The target was a bacterial type II toxin-antitoxin system toxin of the PemK/MazF family. Its binding site consisted of short strands, the loop running between them, one face of a nearby helix and the C-terminal tail.

Target sequence: MTSNRPFPPASFPQIGEVYWVNLPNQPNDPHQPRTAIVISPNGRNKSCNDIIVVPTTSSAKFRAHPLVHVLLPAGEGGLKRNSIVRCDQVTTIDKSLLGSGALGSPIGAKYQEQIIRGVRRAIADPTA

Starting design, a 64-residue minibinder with three helices and one short strand: GYYDYEELSMVVTPKNRPAYEAISDLAEELMKAAGGDAAKEEEVYALLRELVKEAQRKVDEEEQ

Co-folded model of the target and the binder:
């Protein structure tokens, strides 16, 4: 326990945290881990072997859809570059595929809400 | 809704990032106001298509 913190750091991935991840379902990009954001609830993140994430890209050529893809500014969640959250690439991954720790604090609640709506739109939720 | 994916997408650059953010914020508010009404949602998509087209046109002009 650190001297100035009321609670110890969590021992499992937290919703809104950004990690480097190895995405096994991307055979056309075998050399790149990617950053991804944990979007599964913390109860599941604690108890299950896998978590649900959405990857990000900083590609200058990526075409972003304003209702599906969410912009994160550099610094958010510990990301070093302006990034785009690919809400249509929702993925369940084993925790063992995560890098050693979160890049930073969870992304802000505004961004989490936007990502949830983007995911809902990507899976044909007519009310999103 | 989702069938206009490519027409509603744009490349985001440092210069047009504020425009994308404004389009995204506006789209969010307009979809909430539509409340699942298909006709209202179609109007939102039509508007967004024009806004994205204009924001992308400015990028093309800058590339020369």
């Amino acid at each position: 326990m650190t001297s100035n913190r009321p609670f110890p750091p969590a021992s499992f991935p937290q919703i809104g945290e950004v990690y480097w991840v190895n995405l096994p379902n991307q055979p056309n990009d075998p050399h790149q881990p990617r950053t991804a954001i944990v979007i599964s609830p913390n109860g599941r993140n604690k108890s299950c072997n896998d978590i649900i994430v959405v990857p990000t890209t900083s590609s200058a050529k990526f075409r972003a859809h304003p209702l599906v893809h969410v912009l994160l500014p550099a610094g958010e969640g510990g990301l070093k570059r302006n990034s785009i959250v690919r809400c249509d690439q929702v993925t369940t991954i084993d925790k063992s595929l995560l890098g050693s720790g979160a890049l930073g604090s969870p992304i802000g609640a505004k961004y989490q809400e936007q990502i949830i709506r983007g995911v809902r739109r990507a899976i044909a939720d007519p009310t999103a | 809704g989702y069938y206009d994916y490519e027409e509603l997408s744009m490349v985001v650059t440092p210069k047009n990032r504020p425009a994308y953010e404004a389009i995204s914020d506006l789209a969010e508010e307009l979809m909430k106001a539509a409340g699942g009404d298909a006709a209202k949602e179609e109007e939102v998509y039509a508007l967004l298509r024009e806004l994205v087209k204009e924001a992308q046109r400015k990028v093309d002009e800058e590339e020369q």

All structures and binding outcomes here were computed predictions, not measurements. Each step made one or two edits to the best binder so far, called the template, and only edits predicted to improve it were carried forward.

Step 1 made E41W in the binder's third helix, and the variant was predicted to be about as good a binder as the template. Glu41 had only grazed Pro126 in the target's tail, whereas tryptophan rested against it. The added nonpolar contact brought no evident benefit.

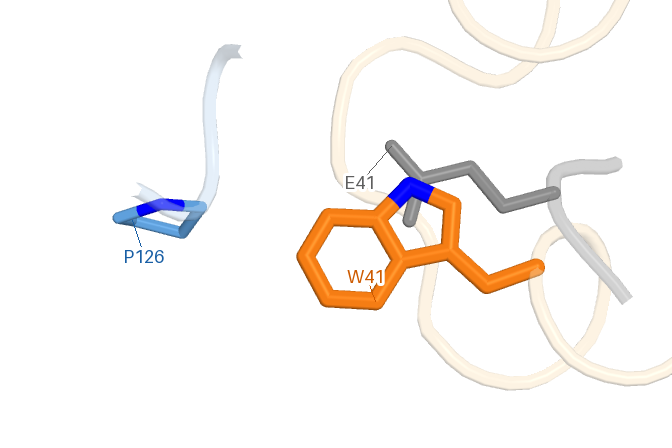
E41W beside target Pro126, with the old side chain in gray, the new one in orange and target residues in blue. The close-ups each come from a single predicted structure, whose polar contacts are dashed; some don't hold up in repeat predictions, and the text doesn't count them.

Step 2 combined M10F and V11L in the binder's strand. Relative to the template, they greatly weakened the predicted association. Position 10 kept its backbone hydrogen bond with target Ala64, and Leu11 lay against target Lys61 and Phe62, which valine had hardly reached. These contacts did not explain the loss, and neither edit was tested alone.

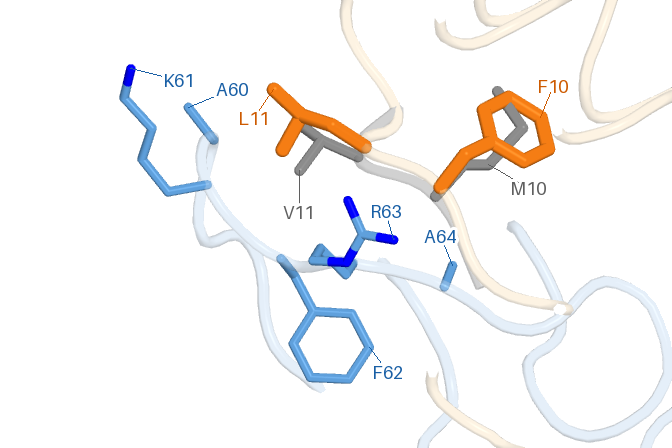
M10F and V11L with target residues Ala60 to Ala64.

Step 3, E28R in the second helix with V52Y in the third, was predicted to give a worse binder. Glu28 had formed salt bridges with target Arg117 and Arg121; arginine instead touched target Gln114 and hydrogen-bonded to the backbone of target His69. Tyr52 lost valine's contact with target Pro66, as did binder Ile23. Replacing an acid with a positive charge near two arginines was a plausible cost, though the tyrosine may have contributed.

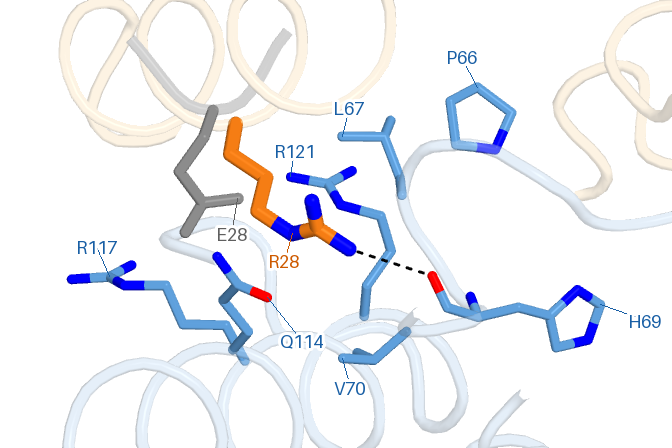
E28R with target residues including His69, Gln114, Arg117 and Arg121.

Step 4 placed S9F in the loop before the binder's strand. After this edit, the predicted affinity was lower. Ser9 had made a backbone hydrogen bond to target Arg63. Phenylalanine spread across target Arg63, Ala64, His65 and His69 but lost that bond, suggesting that the ring gained contact by disturbing the loop's fit.

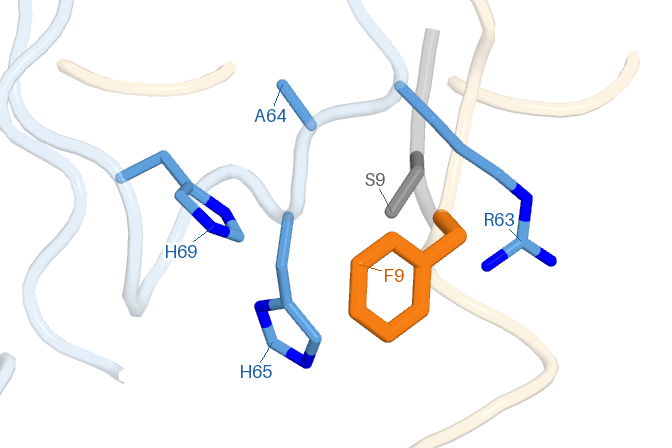
S9F with target Arg63, Ala64, His65 and His69.

Step 5 paired E28I with V52Y, and computed affinity for the target was reduced. Ile28 leaned on target Arg121 but could form neither of glutamate's salt bridges. Tyr52 stayed against target Pro66 this time, while binder Leu48 parted from target Leu67. The result again suggested a need for an acid at position 28, but V52Y was present in both steps and could also have been responsible.

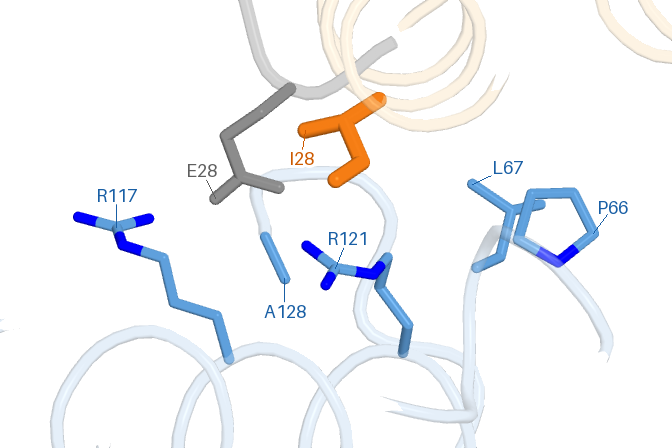
E28I with target residues including Leu67, Arg117 and Arg121.

Step 6 introduced R17V and Y20F in the second helix. The modeled complex suggested that binding was essentially unchanged. Val17 still met target Leu71. Phe20 kept the ring's contacts with target Ala64, Pro66 and Leu71, as well as His65, but gave up the hydrogen bonds to the target backbone at His65 and His69. The ring therefore seemed more important than its hydroxyl, although a new salt bridge from binder Asp25 to target Lys110 may have compensated.

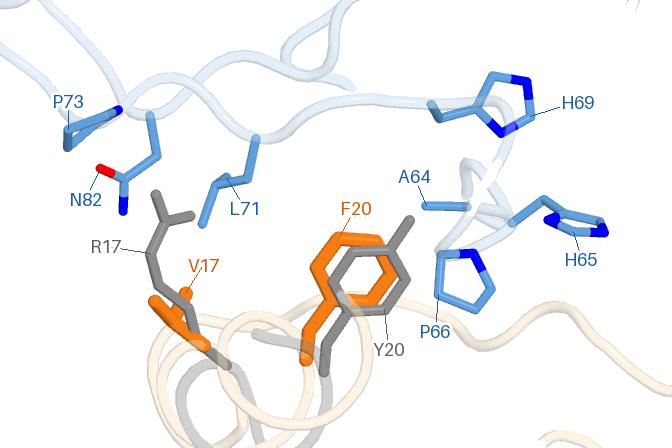
R17V and Y20F with target residues including His65, Pro66, His69 and Leu71.

Step 7 made E41R, and this variant was predicted to be a better binder than the template. Where glutamate had scarcely reached target Pro126, arginine lay against it and hydrogen-bonded to its backbone. Since tryptophan had supplied contact without a gain, the hydrogen bond or the positive charge near the target's acidic tail was the likelier cause. E41R entered the template.

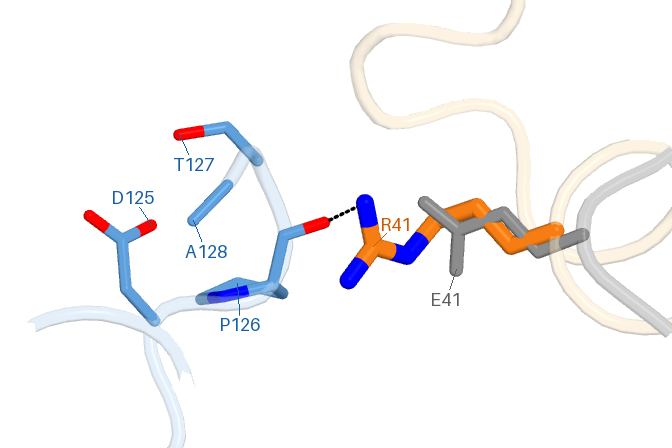
E41R with target Asp125, Pro126, Thr127 and Ala128.

Step 8 made Y45M in the third helix. Relative to the template, it did not appreciably alter the predicted association. Methionine covered target Leu67 as tyrosine had, so a flexible nonpolar side chain appeared to serve as well as a ring. Binder Tyr20 lost some contact with the target loop, at no apparent cost.

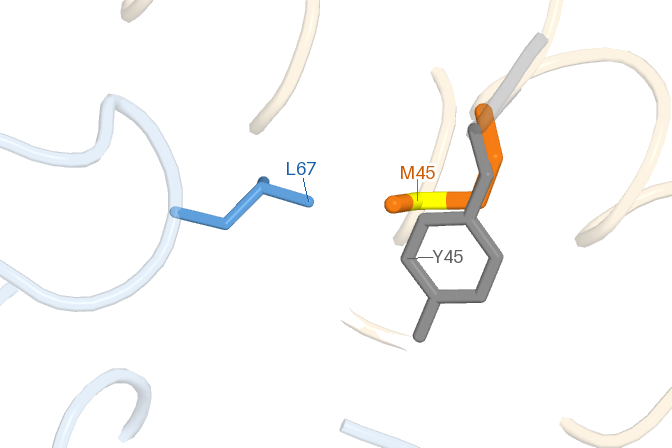
Y45M with target Leu67.

Step 9, R41E with L48F in the third helix, was predicted to give a far worse binder. Restoring glutamate removed the hydrogen bond and most of the contact with target Pro126. Leu48 had sat against target Leu67, but phenylalanine found no stable partner on the target. The drop exceeded the gain in step 7, suggesting that the bulkier ring added a penalty to that of the reversal.

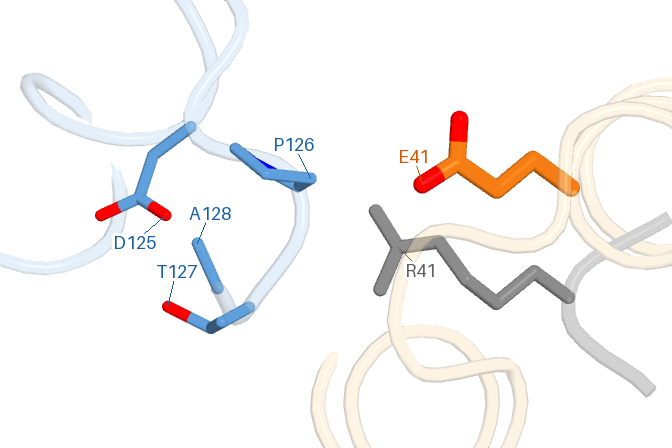
R41E with target residues Asp125 to Ala128.

Step 10 combined Y20F and K32R in the second helix. After these edits, the expected affinity was about the same. Phe20 again preserved the ring contacts without the hydrogen bonds, further evidence that the hydroxyl was dispensable. Lys32 had lain against target Arg117, whereas Arg32 made no lasting contact with the target.

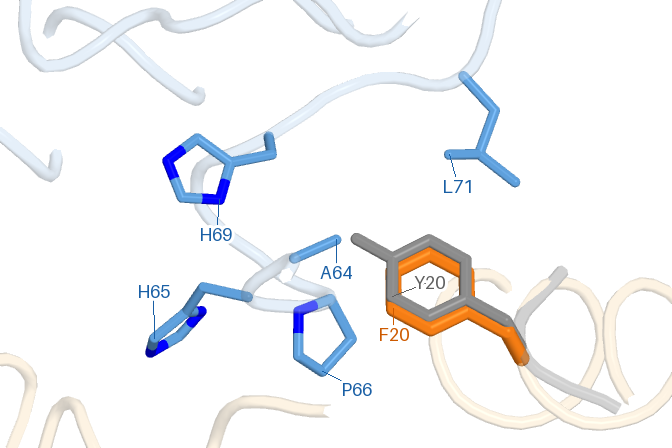
Y20F with target Ala64, His65, Pro66, His69 and Leu71.

Step 11 paired K32Q with R41N, and predicted affinity for the target was essentially unchanged. Gln32 only brushed target Arg117, and Asn41 lost arginine's hold on target Pro126. That hold was thus not indispensable. Perhaps removing glutamate accounted for part of the gain in step 7, or losing a positive charge beside target Arg117 offset a cost here.

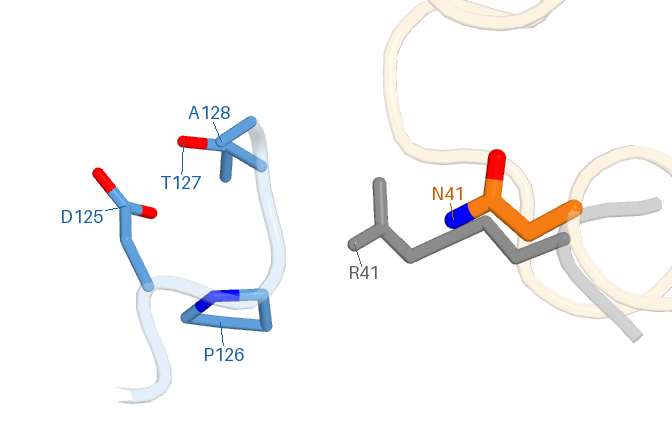
R41N with target residues Asp125 to Ala128.

Step 12 made R17F, and the modeled complex suggested no real change in binding. Phenylalanine retained the contact with target Leu71 and also reached target Asn82 and Ile84. Binder Val12 gained a backbone hydrogen bond with target Phe62, while binder Arg41 stopped resting on target Pro126. A broader footprint at position 17 gave no net advantage.

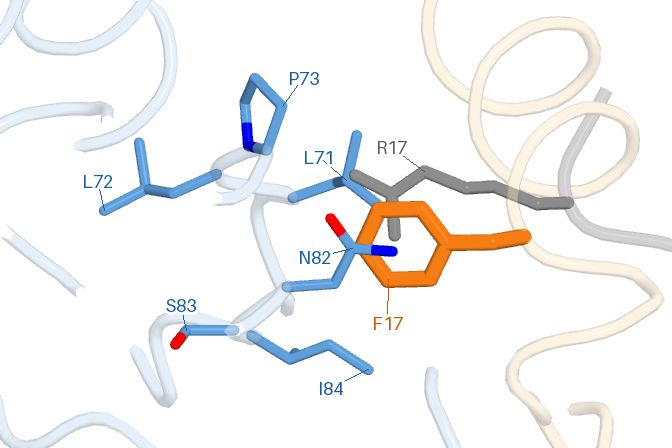
R17F with target residues including Leu71, Asn82 and Ile84.

Step 13 introduced S9A and E21M, giving a variant predicted to bind about as well as the template. Ala9 stayed against target Arg63 without serine's backbone hydrogen bond, and Met21 in the second helix settled onto target Leu71, which glutamate had only skimmed. Unless the new contacts masked a cost, phenylalanine's trouble at position 9 probably owed more to its bulk than to the missing bond.

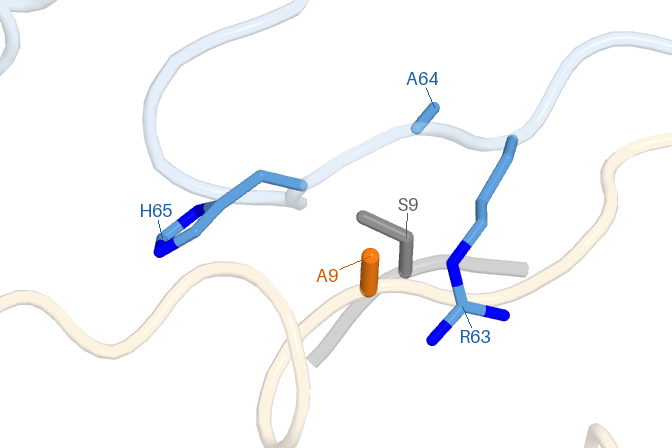
S9A with target Arg63, Ala64 and His65.

Step 14 combined Y5P in the first helix with S9D. Relative to the template, they greatly weakened the predicted association. Tyr5 had lain against target His65, Val68, His69 and Asp88, and Ser9 against target Arg63, but the variant could not be placed reliably, so its contacts were unknown. Proline removes the ring and tends to break helices, a plausible explanation that could not be separated from any effect of Asp9.

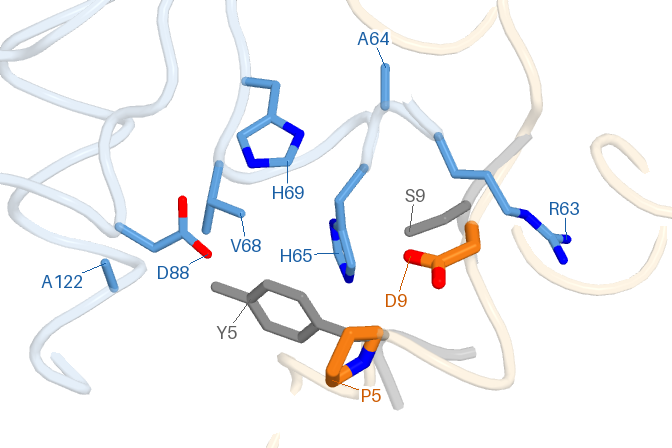
Y5P and S9D with target residues including Arg63, His65, Val68, His69 and Asp88.

Step 15, M10L with E28D, was predicted to give a better binder. Leu10 maintained the backbone pairing with target Ala64. Asp28 kept the salt bridges to target Arg117 and Arg121, although its shorter side chain no longer lay along Arg117, and binder Tyr20 lost some contact with the target loop. The contacts did not reveal the source of the gain. Both edits joined E41R in the template.

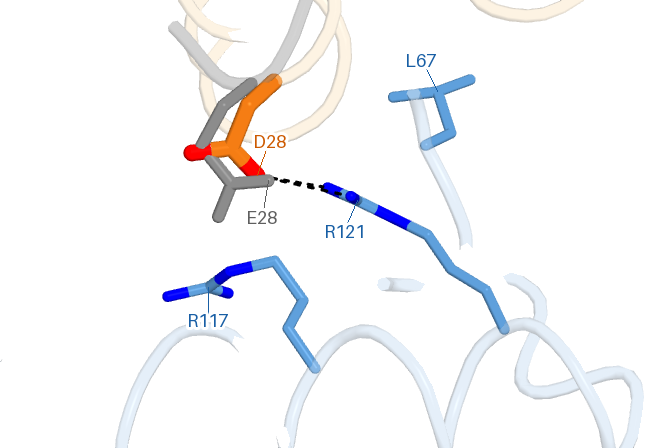
E28D with target Leu67, Arg117 and Arg121.

Step 16 made V11D and K32R. After these edits, the predicted affinity was higher. Val11 had made only glancing contact, whereas aspartate formed salt bridges with target Lys61 and Arg63. Beside it, binder Leu10 reached target Pro66, and binder Val12 paired with the backbone of target Phe62 while trading target Leu71 for Ile84. Arg32, like lysine, lay against the similarly charged target Arg117. Charge pairing by Asp11 was the likelier source of the gain, though no variant isolated it. Both edits were carried forward.

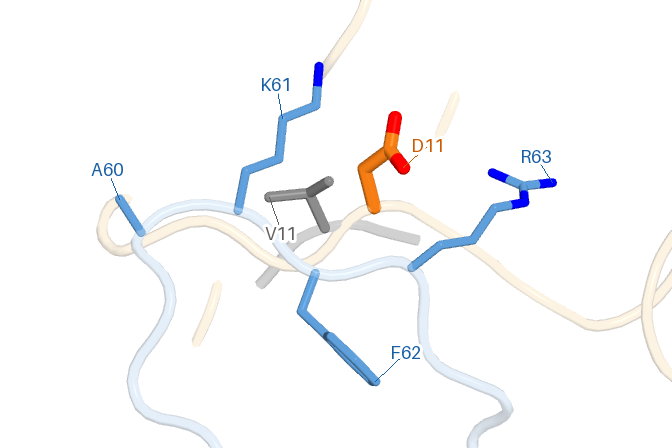
V11D with target Ala60, Lys61, Phe62 and Arg63.

Step 17 paired D25E with A27G in the second helix, and computed affinity for the target was about unchanged. Position 25 stayed at the fringe, grazing target Lys110 instead of Gln114. Glycine gave up most of alanine's contact with target Leu67, and binder Leu10 and Leu48 drew away from target Pro66. These losses were apparently tolerated, and the template stayed as it was.

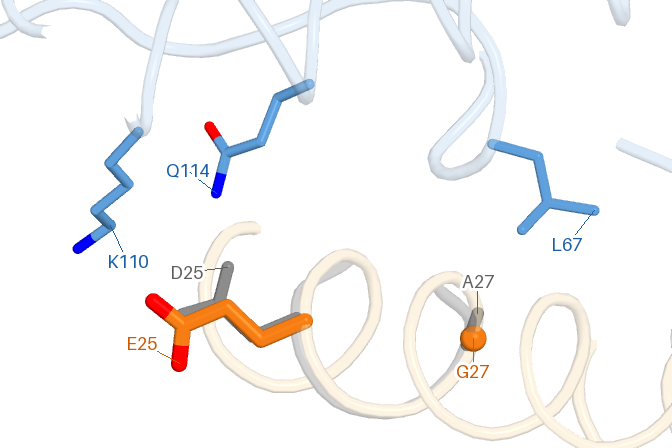
D25E and A27G with target Leu67, Lys110 and Gln114.

The best design was the one from step 16, carrying M10L, V11D, E28D, K32R and E41R. It was predicted to bind far better than the starting design, with a confidently modeled interface.

Final sequence: GYYDYEELSLDVTPKNRPAYEAISDLADELMRAAGGDAAKREEVYALLRELVKEAQRKVDEEEQ

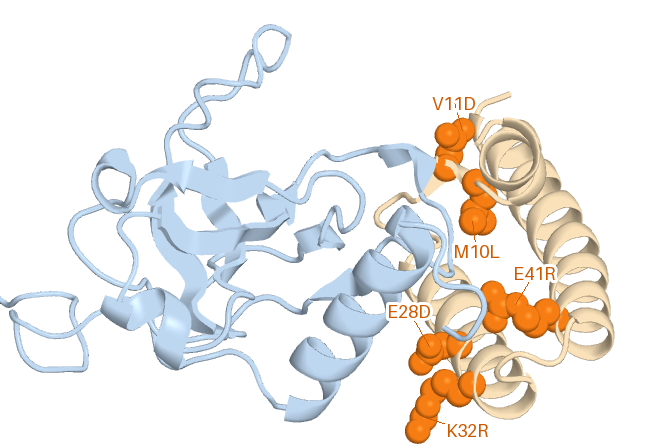
The final complex, with the target in pale blue, the binder in pale orange and side chains that differ from the start as orange spheres.

Overall, the predictions favored a nonpolar center flanked by complementary charges. Binder Leu10, Tyr20, Ile23, Ala27, Met31, Tyr45, Leu48 and Val52 surrounded target Pro66 and Leu67, while binder Tyr5 covered target His65 and the binder's strand paired with the target backbone at Phe62 and Ala64. At the edges, the favored design set aspartate at binder position 11 against target Lys61 and Arg63, and another at binder position 28 against target Arg117 and Arg121. Arginine at binder position 41, facing the target's tail, was the only edit predicted to help on its own. Binder position 17 accepted varied side chains, position 20 either tyrosine or phenylalanine, and position 45 tyrosine or methionine.

The predictions also favored keeping binder position 9 small. With less certainty, because the edits came in pairs, they argued against proline in the binder's first helix, losing the acid at position 28, and placing aromatic rings at positions 10, 48 or 52, where the best design used aliphatic side chains.